# Side-chain changes in a nanobody against IacP

A serine at the start of a helix, between an aspartate and a leucine, marked the binding site on the putative acyl carrier protein IacP from Tautonia. In acyl carrier proteins, the serine of this motif typically bears the phosphopantetheine arm.

Target sequence: MSDQDLLSSVSGAIRSCSEVARDLAIDPHSRLVEDLSLDSLDLVAVMMHLQDEHAIELDLDAVPGFEVVSDLMTELARQVRPRAA

Starting nanobody (VHH): QVQLVESGGGLVQAGGSLRLSCAASGSIFSDNVMGWYRQAPGKQRELVAAISTSGTTLYADSVKGRFTISRDNAKNTVYLQMNSLKPGDTAVYYCNLMEPGSSGYEFYWGQGTQVTVSS

Folding the sequences together gives this model.
Amino acid sequence: MSDQDLLSSVSGAIRSCSEVARDLAIDPHSRLVEDLSLDSLDLVAVMMHLQDEHAIELDLDAVPGFEVVSDLMTELARQVRPRAA
Amino acid sequence: QVQLVESGGGLVQAGGSLRLSCAASGSIFSDNVMGWYRQAPGKQRELVAAISTSGTTLYADSVKGRFTISRDNAKNTVYLQMNSLKPGDTAVYYCNLMEPGSSGYEFYWGQGTQVTVSS
């Protein structure tokens, strides 16, 4: 997936799961908590949305490092990447 | 620093019930999400159920209608009532607390409690 496709997917999930963020500008630098007001339940819902959309499982151990939209894009890109073998 | 202590796991026959409890202690943000995740051998850890301090819940489709999550905010304790248990519910169940931090989210895990459902 391109960076533009990743951003579109992640921003779509955020807008679907948060009424506050629906009307906000979302870009890779947007801070999940400070800019988009995503609480912990919102983040869980966003991750479930992305897992269903792409038929993947996101790595829960990566979540403590999520601060900005690009962190979600990077994790999504890792999980949709073709097989290791 | 947040600490989570689980209890209530064990061995049960299919169709039976168990109730899991998890008490959180330490410096906890007032708006948080507590929940239960499970990991079967050879599988990734998956969400079972989550509940916010306001009482909003999420459930995995595989447990909906059989499991009920609840919480006591005064005790920072979350409960999972598991009914109509199936062998496919066999896993280590982990309590989780998630809260906003100054630079993202903080995730805290319990030690895990084994649930084994025999046929």
């Amino acid at each position: 997936m391109s960076d533009q496709d990743l951003l579109s997917s992640v921003s779509g999930a955020i807008r679907s799961c948060s009424e506050v963020a629906r009307d906000l500008a979302i870009d890779p630098h947007s801070r999940l908590v400070e800019d988009l007001s995503l609480d912990s339940l919102d983040l869980v819902a966003v991750m479930m949305h992305l897992q269903d959309e792409h038929a993947i499982e996101l790595d829960l151990d990566a979540v403590p490092g999520f601060e900005v939209v690009s962190d979600l894009m990077t994790e999504l890109a890792r999980q949709v990447r073709p097989r290791a073998a | 620093q947040v600490q989570l202590v689980e209890s209530g796991g064990g061995l049960v026959q299919a169709g039976g019930s168990l109730r899991l409890s998890c008490a959180a202690s330490g410096s906890i943000f007032s708006d948080n999400v507590m929940g239960w995740y499970r990991q079967a051998p050879g599988k990734q850890r998956e969400l079972v159920a989550a509940i916010s301090t306001s009482g909003t819940t999420l459930y995995a489709d595989s447990v909906k209608g059989r499991f009920t999550i609840s919480r006591d905010n005064a005790k920072n304790t979350v409960y999972l009532q598991m009914n109509s248990l199936k062998p496919g519910d066999t896993a280590v169940y982990y309590c989780n607390l998630m809260e906003p931090g100054s630079s993202g989210y903080e995730f805290y895990w319990g030690q895990g409690t084994q649930v084994t459902v025999s046929s």

All structures and effects on binding came from a prediction model, not from laboratory tests. Residues were numbered sequentially along each chain, without an antibody numbering scheme.

At the outset, the binder's CDR1 and CDR2 lay against target Leu41, with CDR1 also touching that serine, Ser40. CDR3 reached target Val33, Leu38, Asp39, Ser40, Leu43 and Val63, while the framework met Val44, Met48, Glu57 and Leu60. Each mutant was compared with the parent sequence, the best design up to that point.

## Mutant 1

The bottom line on methionine 98 to leucine with serine 103 to glycine, both in CDR3, was improved predicted binding. Met98 had rested on target Ser40 and Leu43. Leu98 gave up Leu43 but added a hydrogen bond from its backbone to Ser40, while position 103 stayed peripheral. The new bond may have helped, though neither change was tested alone. Both entered the parent sequence.

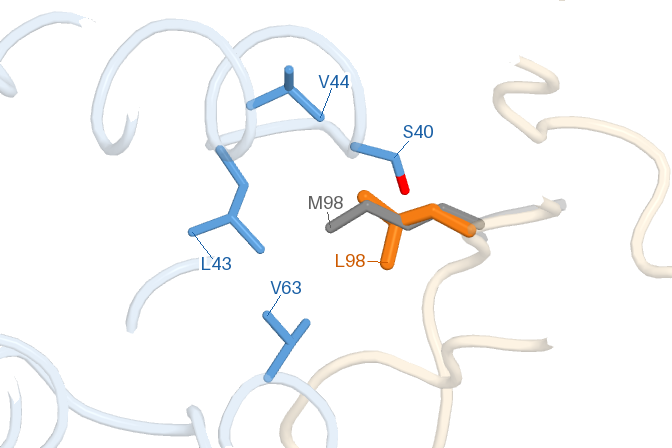
Methionine 98 to leucine near target Ser40 and Leu43, with the old side chain gray, the new one orange and target residues blue. Each close-up shows one of several predicted models, with close polar atoms joined by dashes; the discussion ignores those that don't recur across predictions.

## Mutant 2

Introducing glycine 103 to leucine and tyrosine 105 to phenylalanine lowered predicted binding. Leu103 only grazed target Glu67. Phe105 kept its hydrophobic contacts but, lacking a hydroxyl, lost the hydrogen bond to the backbone of target Leu38. This pair alone could not show which change was costly, and both were dropped.

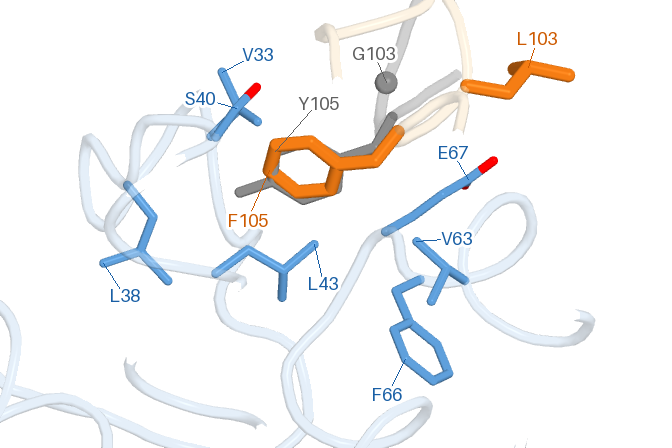
Glycine 103 to leucine and tyrosine 105 to phenylalanine near target Val33, Leu38 and Glu67.

## Mutant 3

In our computational screen, leucine 98 to tyrosine with serine 102 to threonine was predicted to weaken binding sharply. No reliable complex emerged. Binder Ser102 had hardly met the target, whereas Leu98 sat directly on target Ser40, making the bulky tyrosine the likelier cause. The parent sequence stood.

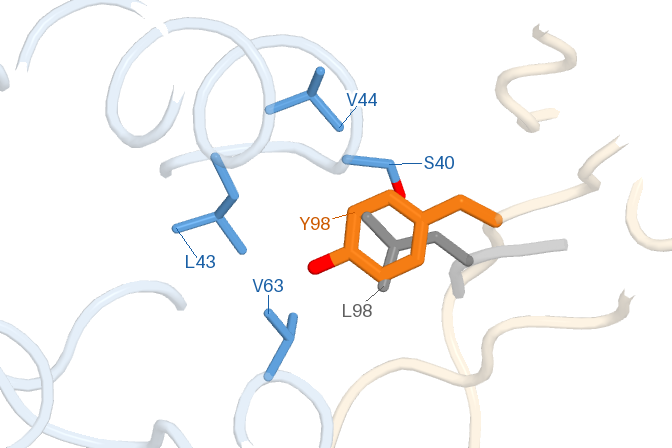
Leucine 98 to tyrosine near target Ser40, Leu43 and Val44.

## Mutant 4

Introduced into CDR3, proline 100 to leucine was an improvement for predicted binding. Proline had only brushed target Ser40. Leucine packed against target Val33 and hydrogen-bonded to Ser40 through its backbone, plausibly using the amide hydrogen that proline lacks. Binder Asp31 in CDR1 also gained hydrogen bonds with Ser40. Leu100 joined the parent sequence.

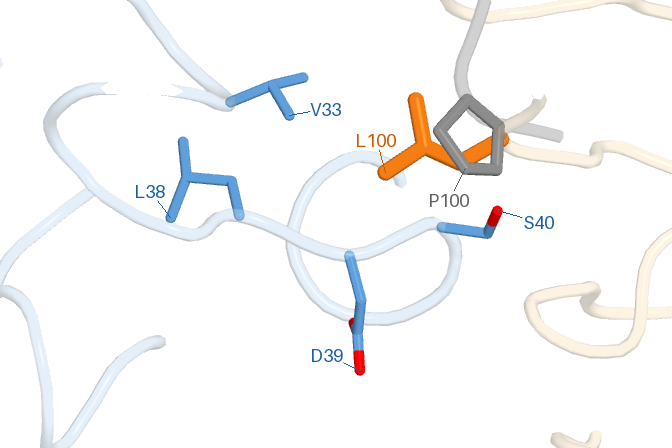
Proline 100 to leucine near target Val33 and Ser40.

## Mutant 5

What leucine 100 to glutamine did to predicted binding was weaken it greatly. Glutamine left target Val33 for Asp39 and the backbone of Ser40, and binder Asp31 lost its hold on those two residues. A polar side chain apparently suited Val33 poorly and may have competed with Asp31. Leucine stayed.

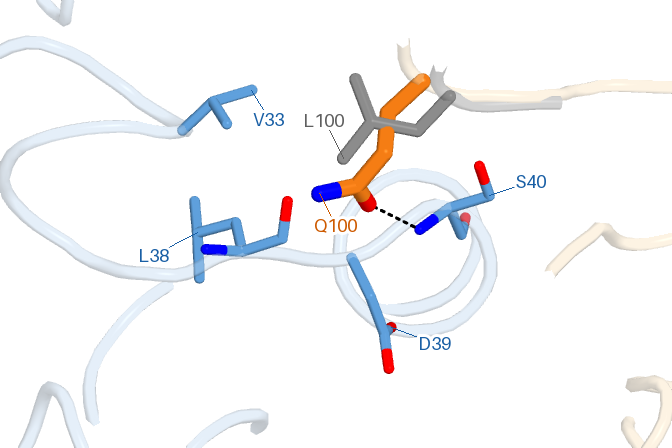
Leucine 100 to glutamine near target Val33, Asp39 and Ser40.

## Mutant 6

With leucine 98 to glutamine and tyrosine 105 to leucine, the binder's predicted affinity fell steeply. The model could not place it with confidence. Both original residues had covered target Leu43, so adding polarity while removing a ring may have undermined that hydrophobic patch. Neither change was kept.

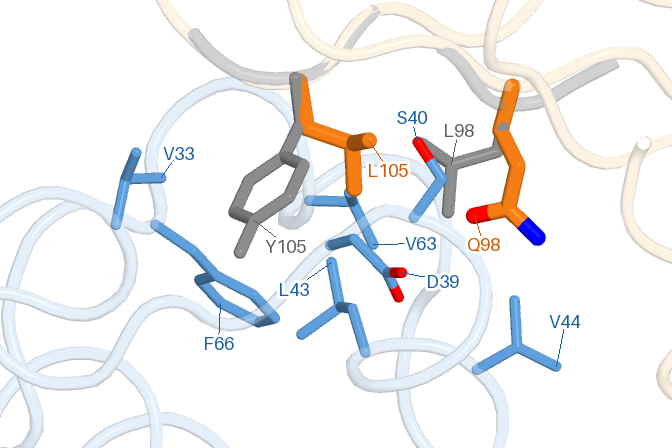
Leucine 98 to glutamine and tyrosine 105 to leucine, laid onto the parent's pose near target Val33, Ser40 and Leu43.

## Mutant 7

The bottom line on valine 33 to phenylalanine, in the binder's CDR1, was much poorer predicted binding. Valine had fitted against target Ser40 and Leu41, and the mutant had no dependable binding mode. There was probably too little room for a ring, and valine remained.

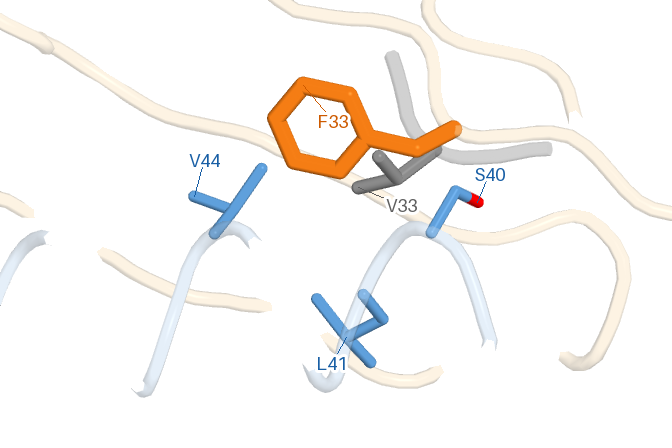
Binder valine 33 to phenylalanine near target Ser40 and Leu41.

## Mutant 8

Introducing leucine 58 to isoleucine in CDR2 left predicted binding essentially intact. The side chain still touched target Leu41 and Ala45, trading Val44 for Met48. This hydrophobic helix face seemed to accept either isomer. The parent sequence kept leucine.

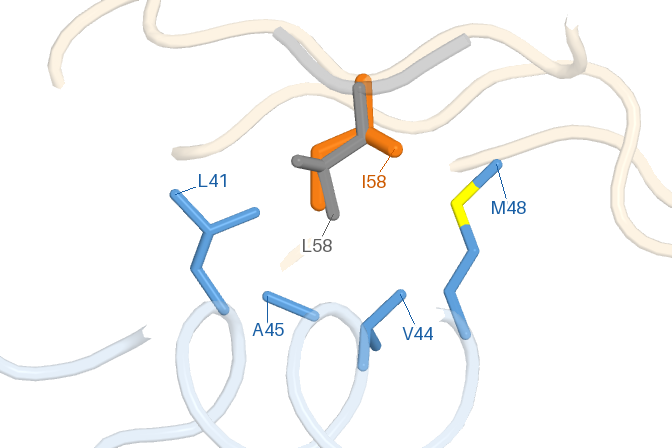
Leucine 58 to isoleucine near target Leu41, Val44, Ala45 and Met48.

## Mutant 9

Tyrosine 105 to phenylalanine with phenylalanine 107 to glycine was predicted to weaken binding severely. The complex could no longer be modelled reliably. Binder Phe107 in CDR3 had covered target Leu60 and Val63, and glycine offered no side chain to replace it, a likely source of the loss. Both changes were discarded.

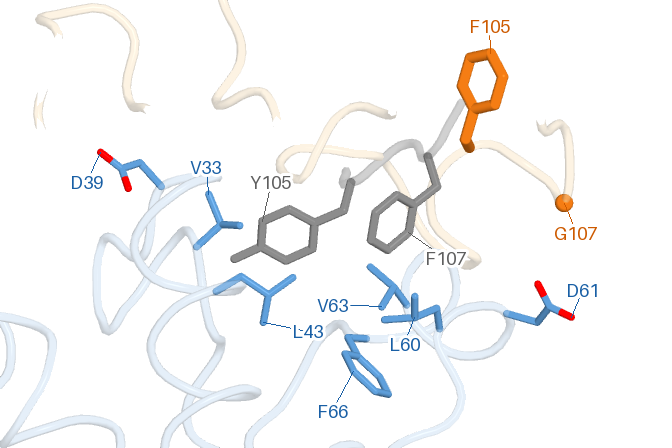
Tyrosine 105 to phenylalanine and phenylalanine 107 to glycine, laid onto the parent's pose near target Leu43, Leu60 and Val63.

## Mutant 10

Introduced together, serine 52 to asparagine in CDR2 and phenylalanine 107 to methionine were an improvement for predicted binding. Asn52 still met target Leu41, and Met107 still met Leu60 and Val63. Flexible methionine may have fitted more comfortably, but the unchanged contacts neither explained the gain nor assigned it. Both entered the parent sequence.

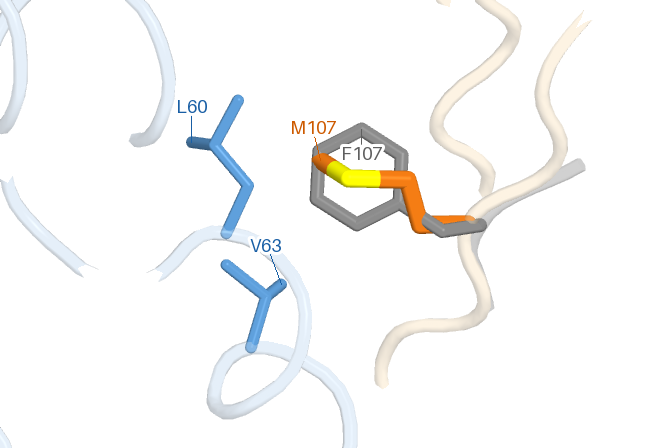
Phenylalanine 107 to methionine near target Leu60 and Val63.

## Mutant 11

What asparagine 32 to serine and leucine 98 to tyrosine did to predicted binding was weaken it greatly. Position 32 in CDR1 lost its faint touch on target Ser40. Tyr98 reached further, to target Val44 and Val63, but its backbone no longer bonded to Ser40, suggesting that the ring displaced the loop. The parent sequence stood.

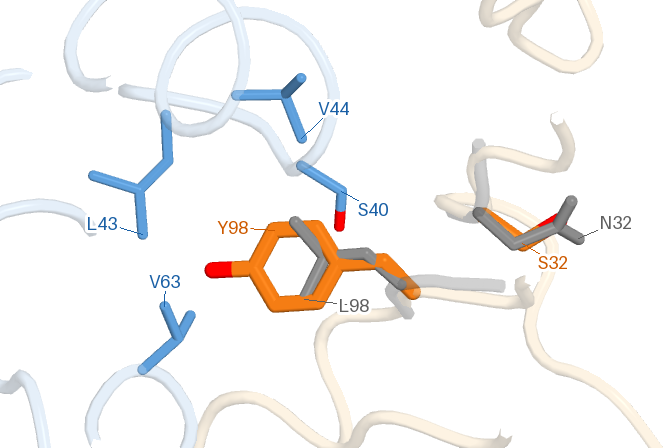
Asparagine 32 to serine and leucine 98 to tyrosine near target Ser40, Val44 and Val63.

## Mutant 12

Through glycine 104 to lysine and tyrosine 105 to phenylalanine, CDR3 was modified, and predicted affinity held steady. Lys104 merely skimmed target Pro64. Phe105 stayed on target Val33 and Leu43 and added Asp39, losing the Leu38 hydrogen bond without evident cost. Neither change was adopted.

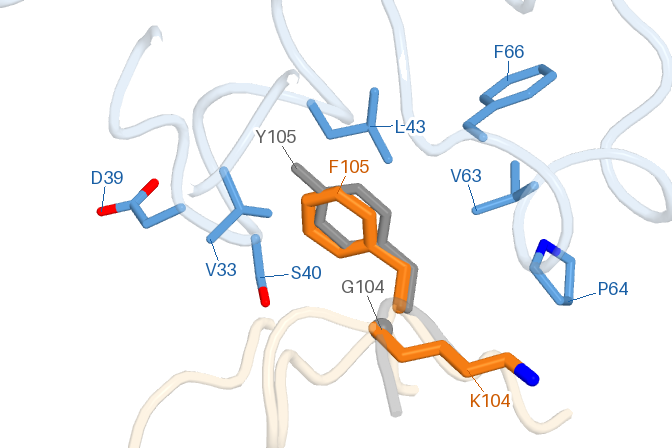
Glycine 104 to lysine and tyrosine 105 to phenylalanine near target Val33, Leu43 and Pro64.

## Mutant 13

The bottom line on methionine 107 to aspartate was far poorer predicted binding. The residue left target Leu60 and Val63 and ended up beside Leu41, implying a shifted pose, and binder Leu98 lost its bond to target Ser40. Burying a charge on that hydrophobic patch was presumably too costly. Methionine stayed.

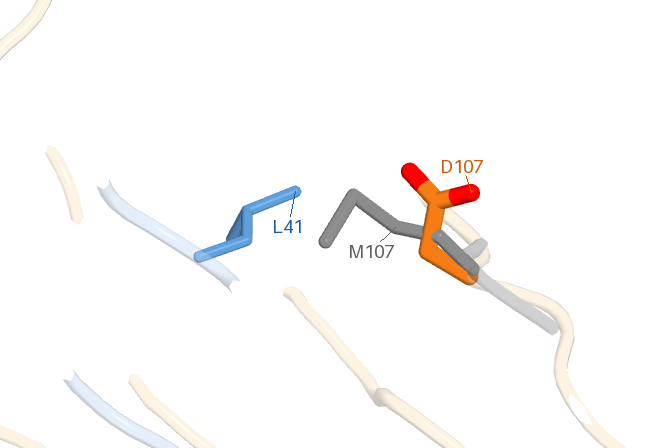
Methionine 107 to aspartate near target Leu41, with the old binder laid onto the new pose.

## Mutant 14

Introducing aspartate 31 to proline and tyrosine 105 to tryptophan lowered predicted binding. Pro31 lost all of the aspartate's hydrogen bonds with target Ser40, and binder Leu100 also lost its bond there. Trp105 spread to target Val63 and Phe66, bonding to the Phe66 backbone instead of Leu38. The wider contact apparently did not offset the losses at Ser40, and both changes were dropped.

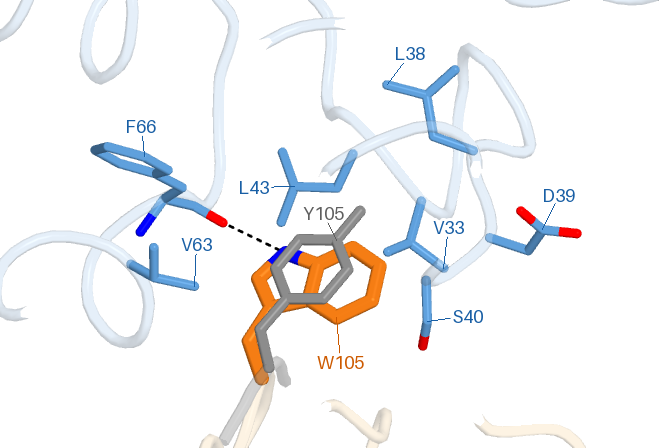
Tyrosine 105 to tryptophan near target Val33, Leu43, Val63 and Phe66.

## Mutant 15

In our screen, aspartate 31 to asparagine with leucine 58 to tryptophan was predicted to weaken binding. Asn31 preserved the hydrogen bonds with target Ser40 and removed a like-charge pairing with Asp39. Trp58, however, abandoned target Leu41, Val44 and Ala45 for Met48, which made it the more probable cause. The parent sequence stood.

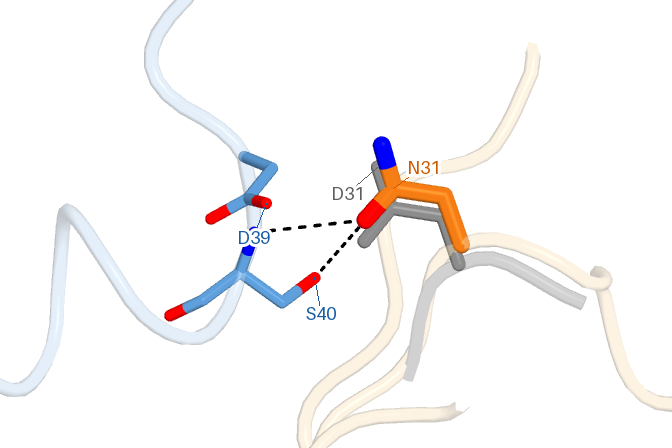
Aspartate 31 to asparagine near target Asp39 and Ser40.

## Mutant 16

Introduced alone, tyrosine 105 to phenylalanine was a neutral change for predicted binding. The ring stayed on target Val33 and Leu43 while the Leu38 hydrogen bond disappeared. The hydroxyl thus seemed dispensable, pointing to the accompanying changes in mutants 2 and 9, although those had earlier parents. Tyrosine was retained.

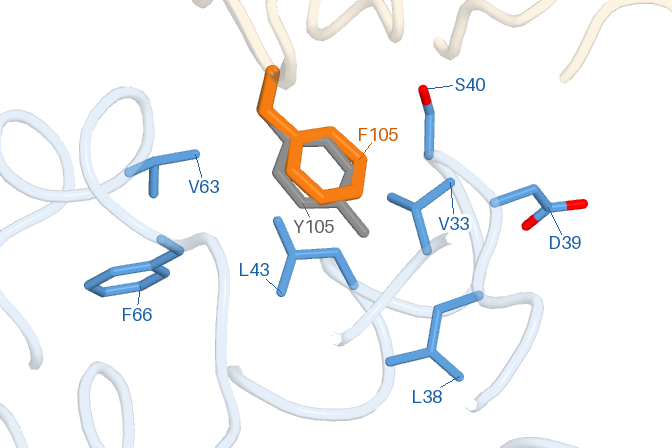
Tyrosine 105 to phenylalanine near target Val33, Leu38 and Leu43.

## Mutant 17

What serine 102 to glycine did to predicted binding was leave it about as it was. Neither residue made lasting contact with the target, so this part of CDR3 probably faced solvent. Serine remained.

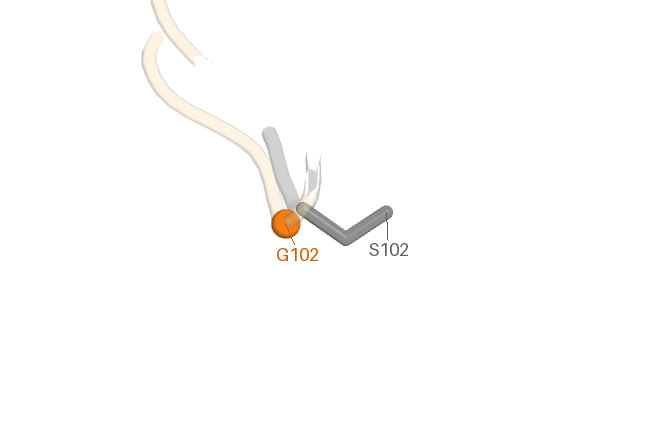
Serine 102 to glycine, with no target residue close enough to draw.

## Mutant 18

With leucine 58 to serine and leucine 100 to phenylalanine, predicted affinity fell sharply. Small, polar Ser58 made only glancing contact with the target helix. Phe100 still touched target Val33, but both it and binder Asp31 lost their hydrogen bonds with target Ser40. Either loss could have been responsible, and neither change was kept.

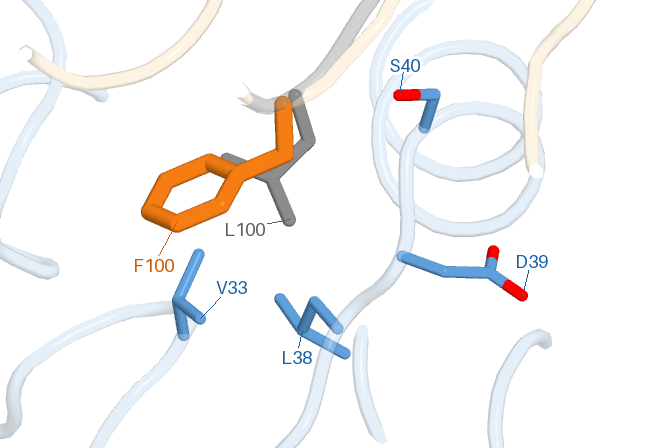
Leucine 100 to phenylalanine near target Val33 and Ser40.

## Mutant 19

The bottom line on leucine 58 to methionine with leucine 98 to tyrosine was much poorer predicted binding. Met58 kept leucine's contacts and added target Met48. Tyr98 again reached target Val44 and Val63, while the backbones of binder residues 98 and 31 lost their bonds to target Ser40. Every mutant carrying Tyr98 had fared badly, implicating it, though it was never tested alone. The parent sequence stood.

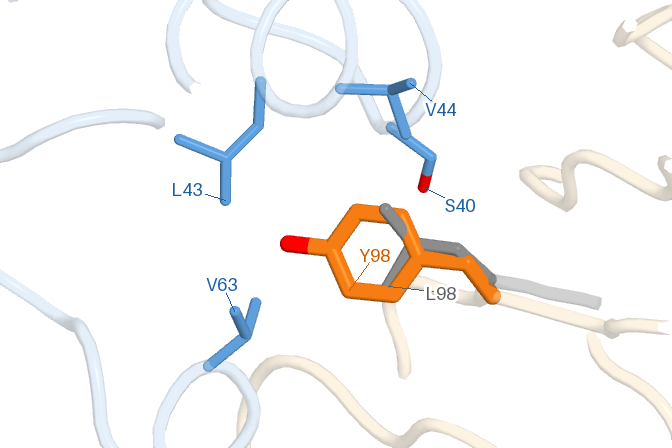
Leucine 98 to tyrosine near target Ser40, Leu43, Val44 and Val63.

## The final design

Mutant 10 was the best overall, with a confidently modelled interface and far better predicted binding than the start. It carried Asn52, Leu98, Leu100, Gly103 and Met107.

Final sequence: QVQLVESGGGLVQAGGSLRLSCAASGSIFSDNVMGWYRQAPGKQRELVAAINTSGTTLYADSVKGRFTISRDNAKNTVYLQMNSLKPGDTAVYYCNLLELGSGGYEMYWGQGTQVTVSS

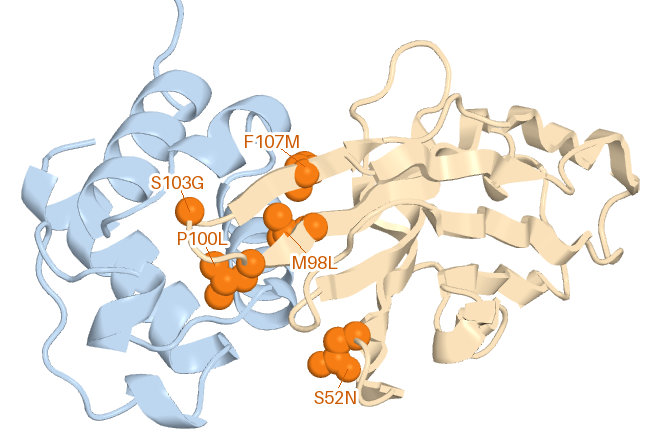
The final complex, with the target pale blue, the binder pale orange and side chains that differ from the start as orange spheres.

## What the predictions favored

The predictions favored hydrogen bonds to target Ser40, from binder Asp31 and the backbones of Leu98 and Leu100, surrounded by hydrophobic packing. Leucine suited positions 98 and 100, and a compact valine suited binder position 33. Mutants with aromatic residues at any of these positions, or glutamine at 98 or 100, fared much worse, even when they touched more of the target.

Around that center, the model favored tyrosine or phenylalanine at binder position 105 over target Val33 and Leu43, and leucine or isoleucine at 58 along the Leu41 helix. Target Leu60 and Val63 called for a sizeable hydrophobic residue at binder position 107, such as methionine or phenylalanine. The predictions argued against a charge there and, less directly, against glycine at 107, proline at 31, and serine or tryptophan at 58.